The target was a fragment of a protein resembling subunit 1 of the transcription initiation factor TFIID. Its binding site lay along a largely hydrophobic helix near the C-terminus and extended onto a neighboring patch of nonpolar and charged residues.

Target sequence: MVTLSSVLESIINDMRDLPNTYPFHTPVNGKVVKDYYKIITRPMDLQTLRENVRKRMYPSREEFRESVELVYKNSATYNGAKHPLTLVSQAMLNLCDEKLKEVDVYLLLGLHILAKRLKGC

The starting design was a 74-residue minibinder with four helices: MLEEVLERFSPEELEIAAELVEEMSPSTQAEMLRLAEKYKKGEKYSEEEEDAVFRIVLGFPKLLKETLKERAKQ

Folding the sequences together gives this model.
Amino acid sequence: MVTLSSVLESIINDMRDLPNTYPFHTPVNGKVVKDYYKIITRPMDLQTLRENVRKRMYPSREEFRESVELVYKNSATYNGAKHPLTLVSQAMLNLCDEKLKEVDVYLLLGLHILAKRLKGC
Amino acid sequence: MLEEVLERFSPEELEIAAELVEEMSPSTQAEMLRLAEKYKKGEKYSEEEEDAVFRIVLGFPKLLKETLKERAKQ
Repeated sequence: MVTLSSVLESIINDMRDLPNTYPFHTPVNGKVVKDYYKIITRPMDLQTLRENVRKRMYPSREEFRESVELVYKNSATYNGAKHPLTLVSQAMLNLCDEKLKEVDVYLLLGLHILAKRLKGC
Repeated sequence: MLEEVLERFSPEELEIAAELVEEMSPSTQAEMLRLAEKYKKGEKYSEEEEDAVFRIVLGFPKLLKETLKERAKQ
């Protein structure tokens, strides 16, 4: 059965499979990157994102997208906007946006088709 | 705008999409219409409505492209 959660997990898999995403797969280790949690107040990573999906913490696409955006924004804040890791995280966010937008396009296409048939009635 | 959405599709793609919608049950078509109208009004979906949107339309892009590709071979 296709559900919001199953689609969101699929998007996470697609983002993880993009090149060079390894640094975003799990939470930043605060013992290794000692100032990270002094600077980043809302940490996010792909493992936590998947756990949150499985816990049904995202009742809508927008709430999920906000967490994906945190991955990008945190890297921009900690590493800098033009840092290679930030570019990787931007690619993940762009892929997420593409996947979420396609559904709306086809929903509106369906409306158009059905509206023409109702006019015939 | 609905007109901008239609410009993204060729006449053949629109024909195939119409066929896919016709194959849906009447109850699925009614739900699709309700959800699409709600989207146009900018109203938020419930979690159950988000599930329904994906259930109804997730397969369209793939089926549309595969059907178009198959017809091009003929």

Each candidate was made from the best design so far, called the reference, and compared with it. All structures here, like every gain, loss or tie, were computed rather than measured.

The first candidate had valine in place of Leu6, asparagine in place of Val57 and glutamine in place of Leu63. It was predicted to bind more weakly. Position 6 kept its contact with target His112, and position 63 had no steady contact before or after. Val57 had nestled against target Val103, Tyr106 and Leu107, whereas the polar asparagine reached only Leu107. That loss is a plausible cause, though binder Glu50 and Val53 also lost contacts.

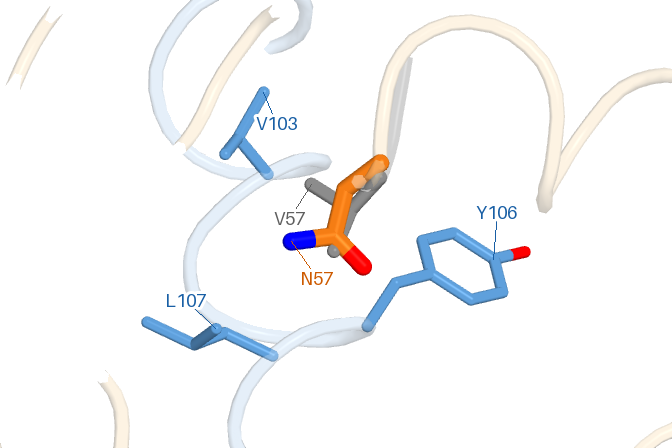
Asparagine (orange) in place of Val57 (gray), with target Val103, Tyr106 and Leu107 in blue. Each close-up shows one of several predicted models, with close polar atoms joined by dashes; the text follows the consensus of the predictions, so the two can differ.

Glutamine in place of Arg8, leucine in place of Phe9 and methionine in place of Leu33 were together strongly disfavored by the calculation. Arg8 had rested on target Val105, Phe9 on Val105, Tyr106 and Leu109, and Leu33 on Leu114. No reliable bound structure emerged, so a poorer fit along the hydrophobic helix is only an inference.

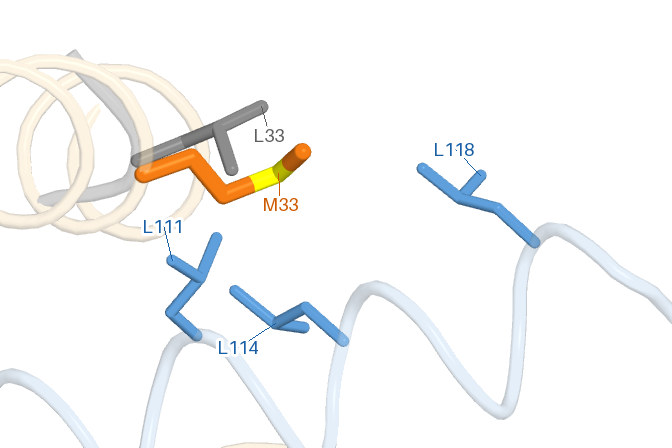
Methionine in place of Leu33, with target Leu111, Leu114 and Leu118.

Valine in place of Leu35 made a far poorer predicted binder. The leucine had only grazed target Leu107, and the variant could not be placed with confidence. So slight a contact does not explain the drop.

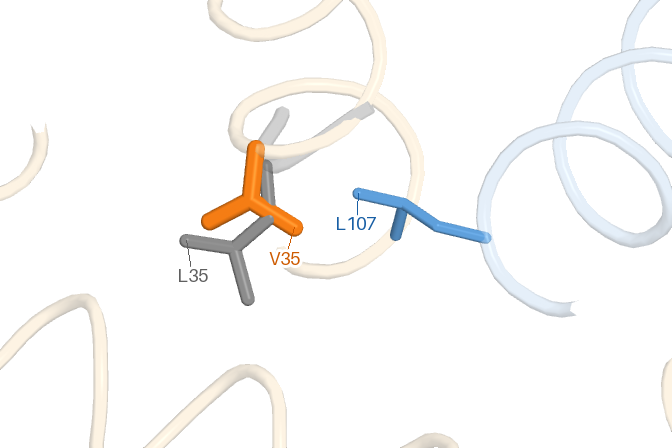
Valine in place of Leu35, with target Leu107.

The next candidate combined leucine in place of Val5, valine in place of Arg55 and proline in place of Leu58, and was expected to reduce affinity sharply. Val5 had met target Val105 and Leu108, Arg55 had brushed Val2, and Leu58 had covered Val2 and Val7. The new complex was uncertain. Proline may have disrupted the binder's fourth helix, but it was not tested alone.

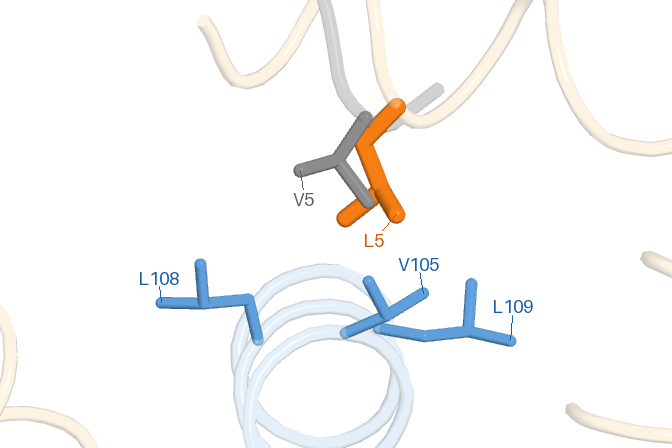
Leucine in place of Val5, with target Val105, Leu108 and Leu109.

With isoleucine in place of Leu35, the design was predicted to bind much more weakly. As with valine, a marginal contact with target Leu107 gave way to an unreliable complex. Both replacements branch close to the backbone, which might unsettle the binder's third helix or its internal packing.

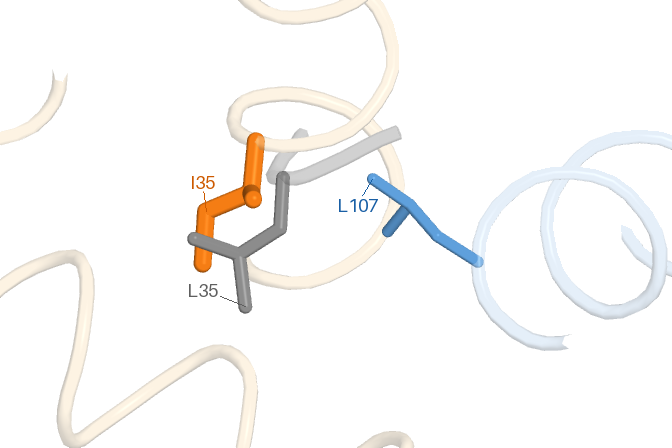
Isoleucine in place of Leu35, with target Leu107.

Alanine in place of Tyr45 was expected to hurt badly. This loop tyrosine had only skimmed target Arg61 and Leu107, yet without it there was no convincing binding mode. Its ring may have supported the binder's own fold, something the interface contacts cannot show.

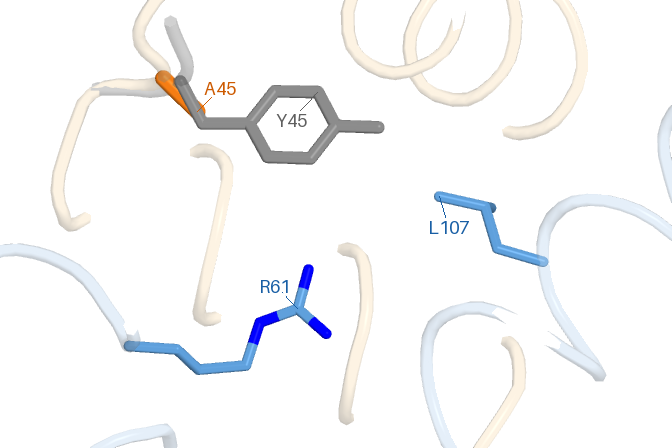
Alanine in place of Tyr45, with target Arg61 and Leu107.

Isoleucine in place of Val21, lysine in place of Phe54 and isoleucine in place of Val57 gave a much poorer predicted binder, with no dependable placement. Val21 had touched target Ile113 and Leu114, and Val57 had met Val103, Tyr106 and Leu107. Phe54 had sat among target Leu4, Val7, Arg61 and Val103. A positive charge in that mostly oily pocket, next to an arginine, seems the likeliest problem, although the bulkier isoleucines could have contributed.

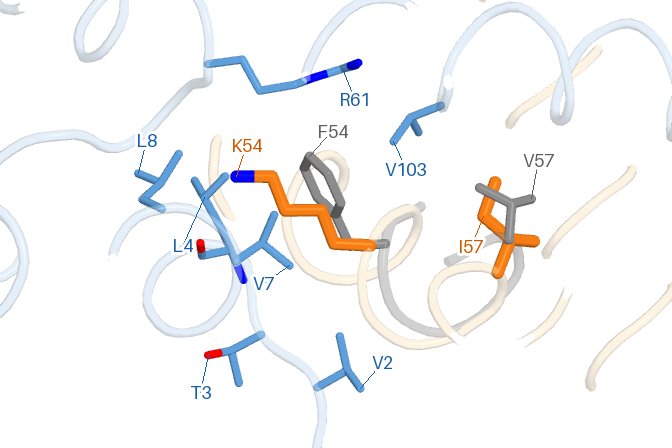
Lysine in place of Phe54 and isoleucine in place of Val57, overlaid on the reference pose, with target residues including Leu4, Val7, Arg61 and Val103.

Lysine in place of Glu50 was heavily disfavored by the calculation. The glutamate had lain against target Leu4, Ser60 and Arg61, forming both a salt bridge with Arg61 and a hydrogen bond to its backbone. The variant's contacts were uncertain, but reversing the charge probably turned attraction into repulsion.

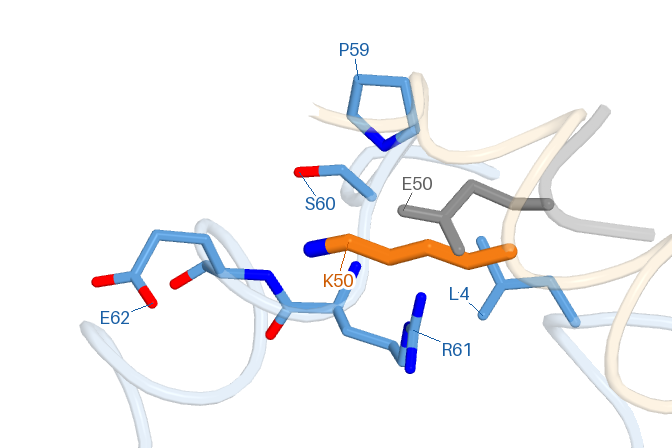
Lysine in place of Glu50, overlaid on the reference pose, with target Leu4, Pro59, Ser60, Arg61 and Glu62.

Another candidate carried serine in place of Leu6, glutamate in place of Leu14 and aspartate in place of Gln29. It was predicted to bind far more weakly. The original residues had contacted target His112, Leu109 (faintly) and Leu114, respectively. Polar and charged replacements would seem ill suited to that surface, though no trustworthy structure was available to check.

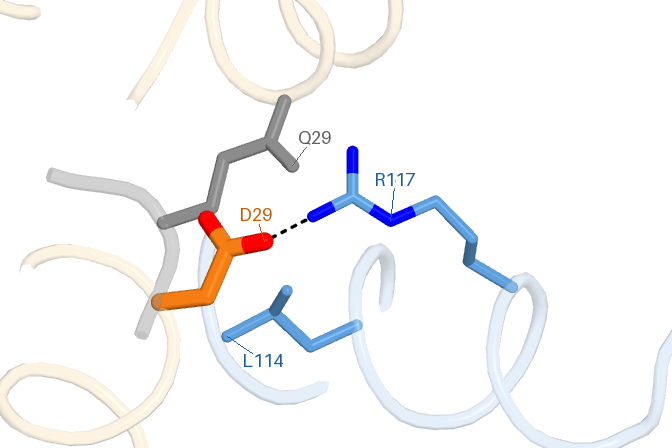
Aspartate in place of Gln29, with target Leu114 and Arg117.

Tryptophan in place of Lys40 left predicted binding about the same. The lysine had hovered at the edge of target Leu108 and Leu111. Tryptophan settled onto Leu108, but binder Glu37 lost its contact with Leu111, perhaps cancelling the gain. The substitution was not kept.

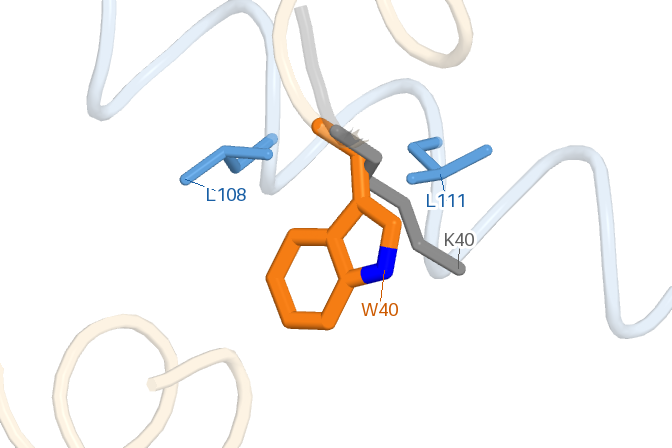
Tryptophan in place of Lys40, with target Leu108 and Leu111.

Alanine in place of Leu2, aspartate in place of Leu6 and lysine in place of Glu50 were expected to reduce affinity greatly. Both leucines had leaned on target His112, with Leu2 also reaching Leu108, and the new arrangement was unclear. The charge reversal beside target Arg61 had already been damaging alone, so this said little about the other two substitutions.

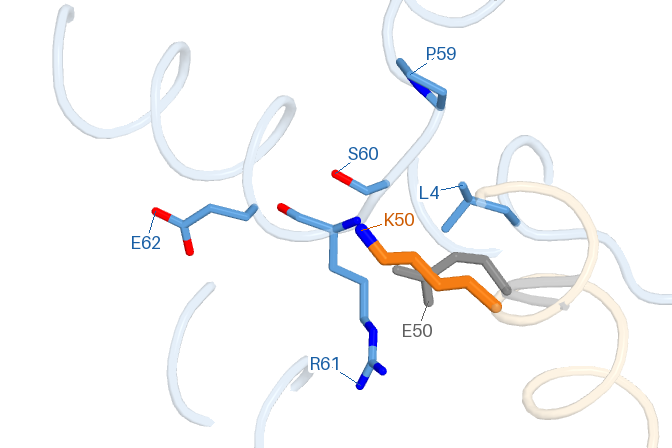
Lysine in place of Glu50, with this candidate superimposed on the reference pose beside target Leu4, Ser60, Arg61 and Glu62.

With serine in place of Phe9, aspartate in place of Ala17 and isoleucine in place of Leu64, the design was a far poorer predicted binder and could not be positioned reliably. Phe9 had covered target Val105, Tyr106 and Leu109, Ala17 had also met Leu109, and Leu64 had just reached Tyr106. Removing a ring and adding a charge plausibly spoiled this nonpolar cluster.

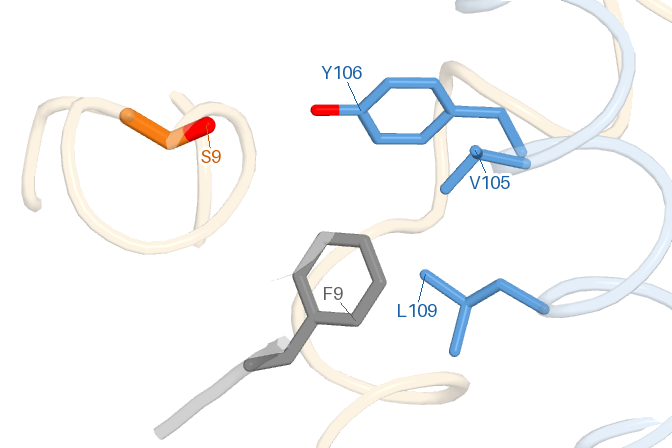
Serine in place of Phe9, overlaid on the reference pose, with target Val105, Tyr106 and Leu109.

Aspartate in place of Glu37, aspartate in place of Glu50 and glutamate in place of Arg55 were expected to hurt severely. Glu37 had touched target Leu111, Glu50 had held Arg61, and Arg55 had brushed Val2. The shorter aspartate at position 50 may have fallen short of its partner, but with three substitutions and an uncertain complex, that remains a guess.

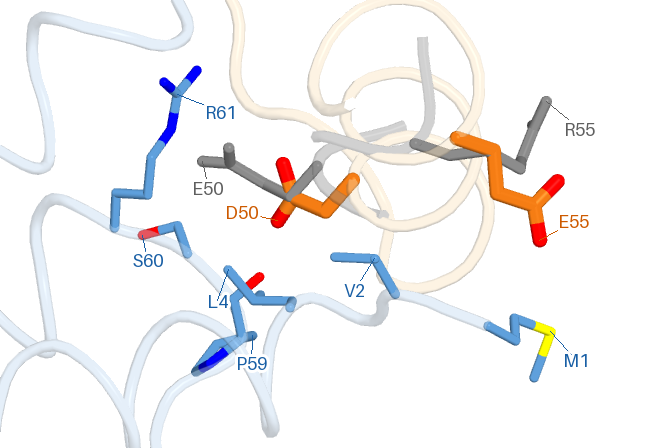
Aspartate in place of Glu50 and glutamate in place of Arg55, with target residues including Val2, Leu4, Ser60 and Arg61.

Lysine in place of Tyr39 was predicted to bind much more tightly. The tyrosine had rested against target Asp104 and Leu108. Lysine gave up Leu108 but formed a salt bridge with Asp104, which apparently outweighed its closeness to the positive target Arg61. Elsewhere, binder Glu22 gained a contact with target Arg117, and binder Glu50 came near the like-charged target Glu62. This candidate replaced the starting design as the reference.

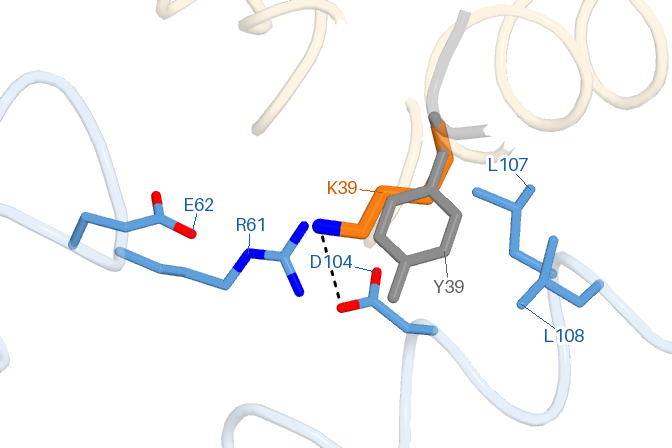
Lysine in place of Tyr39, with target Arg61, Glu62, Asp104, Leu107 and Leu108.

Alanine in place of Val57 was strongly disfavored by the calculation. Valine had spanned target Val103, Tyr106 and Leu107, while alanine reached only Val103. A lone methyl group probably left this hydrophobic patch underfilled, and the valine stayed.

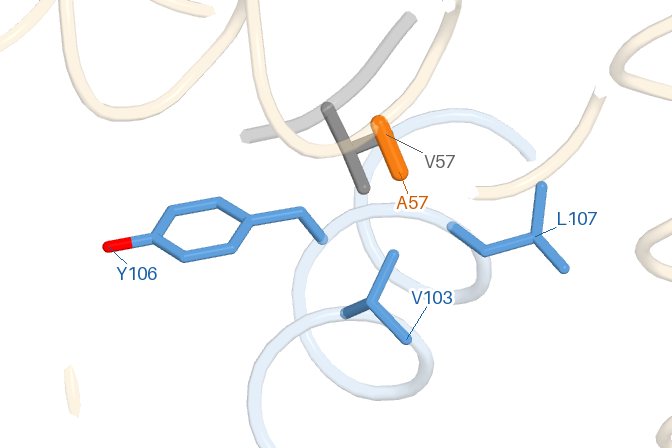
Alanine in place of Val57, with target Val103, Tyr106 and Leu107.

Valine in place of Leu2, valine in place of Leu6 and lysine in place of Pro61 were together expected to enhance affinity. Val2 made firmer contact with target His112 than the leucine had in the reference, and Val6 kept its own. Lys61 retained proline's contacts with target Glu102 and Tyr106 and added a salt bridge to Glu102. Binder Phe60 and Leu64 gained contacts with target Leu109 and Tyr106, respectively, while binder Ala18, Glu22 and Leu58 lost theirs with target Ile113, Arg117 and Val2. The new charge pair and the removal of a proline from a helix are plausible reasons for the gain, but no substitution was isolated. All three were carried forward.

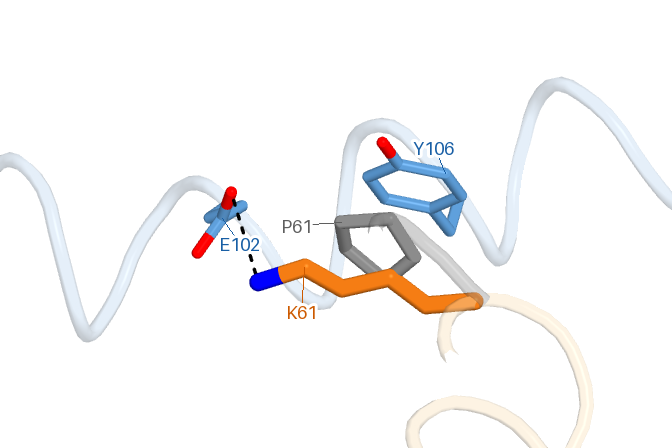
Lysine in place of Pro61, with target Glu102 and Tyr106.

The best design overall thus carried Val2, Val6, Lys39 and Lys61. It was a far better predicted binder than the start, with a confidently modelled interface.

Final sequence: MVEEVVERFSPEELEIAAELVEEMSPSTQAEMLRLAEKKKKGEKYSEEEEDAVFRIVLGFKKLLKETLKERAKQ

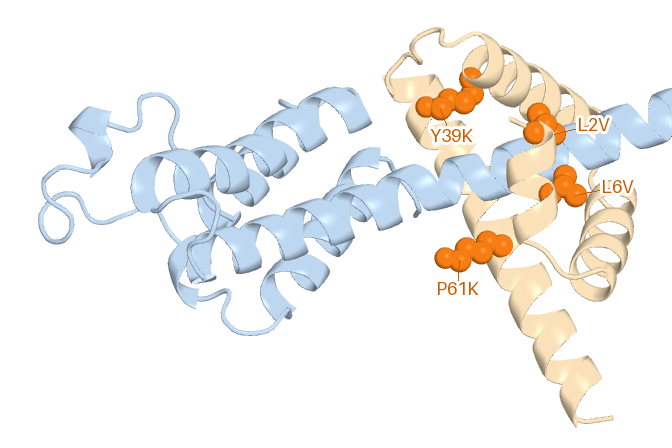
The final complex, with the target in pale blue, the binder in pale orange and the substituted side chains as orange spheres.

For this target, the predictions favored a hydrophobic center bordered by matching charges. At the center, binder Phe9 and Phe54 supplied large nonpolar rings, although neither was tested alone. Position 57 appeared to need a hydrophobic side chain big enough to span target Val103, Tyr106 and Leu107, while valines sufficed at positions 2 and 6 beside target His112. Around the edge, the calculation favored glutamate at 50 facing target Arg61, lysine at 39 facing Asp104 and, less certainly, lysine at 61 facing Glu102.

The predictions argued against putting polar or charged groups into the nonpolar patches, shrinking binder Val57 or reversing the charge of binder Glu50. They also favored keeping binder Leu35 and Tyr45, which hardly met the target yet tolerated none of the substitutions tried.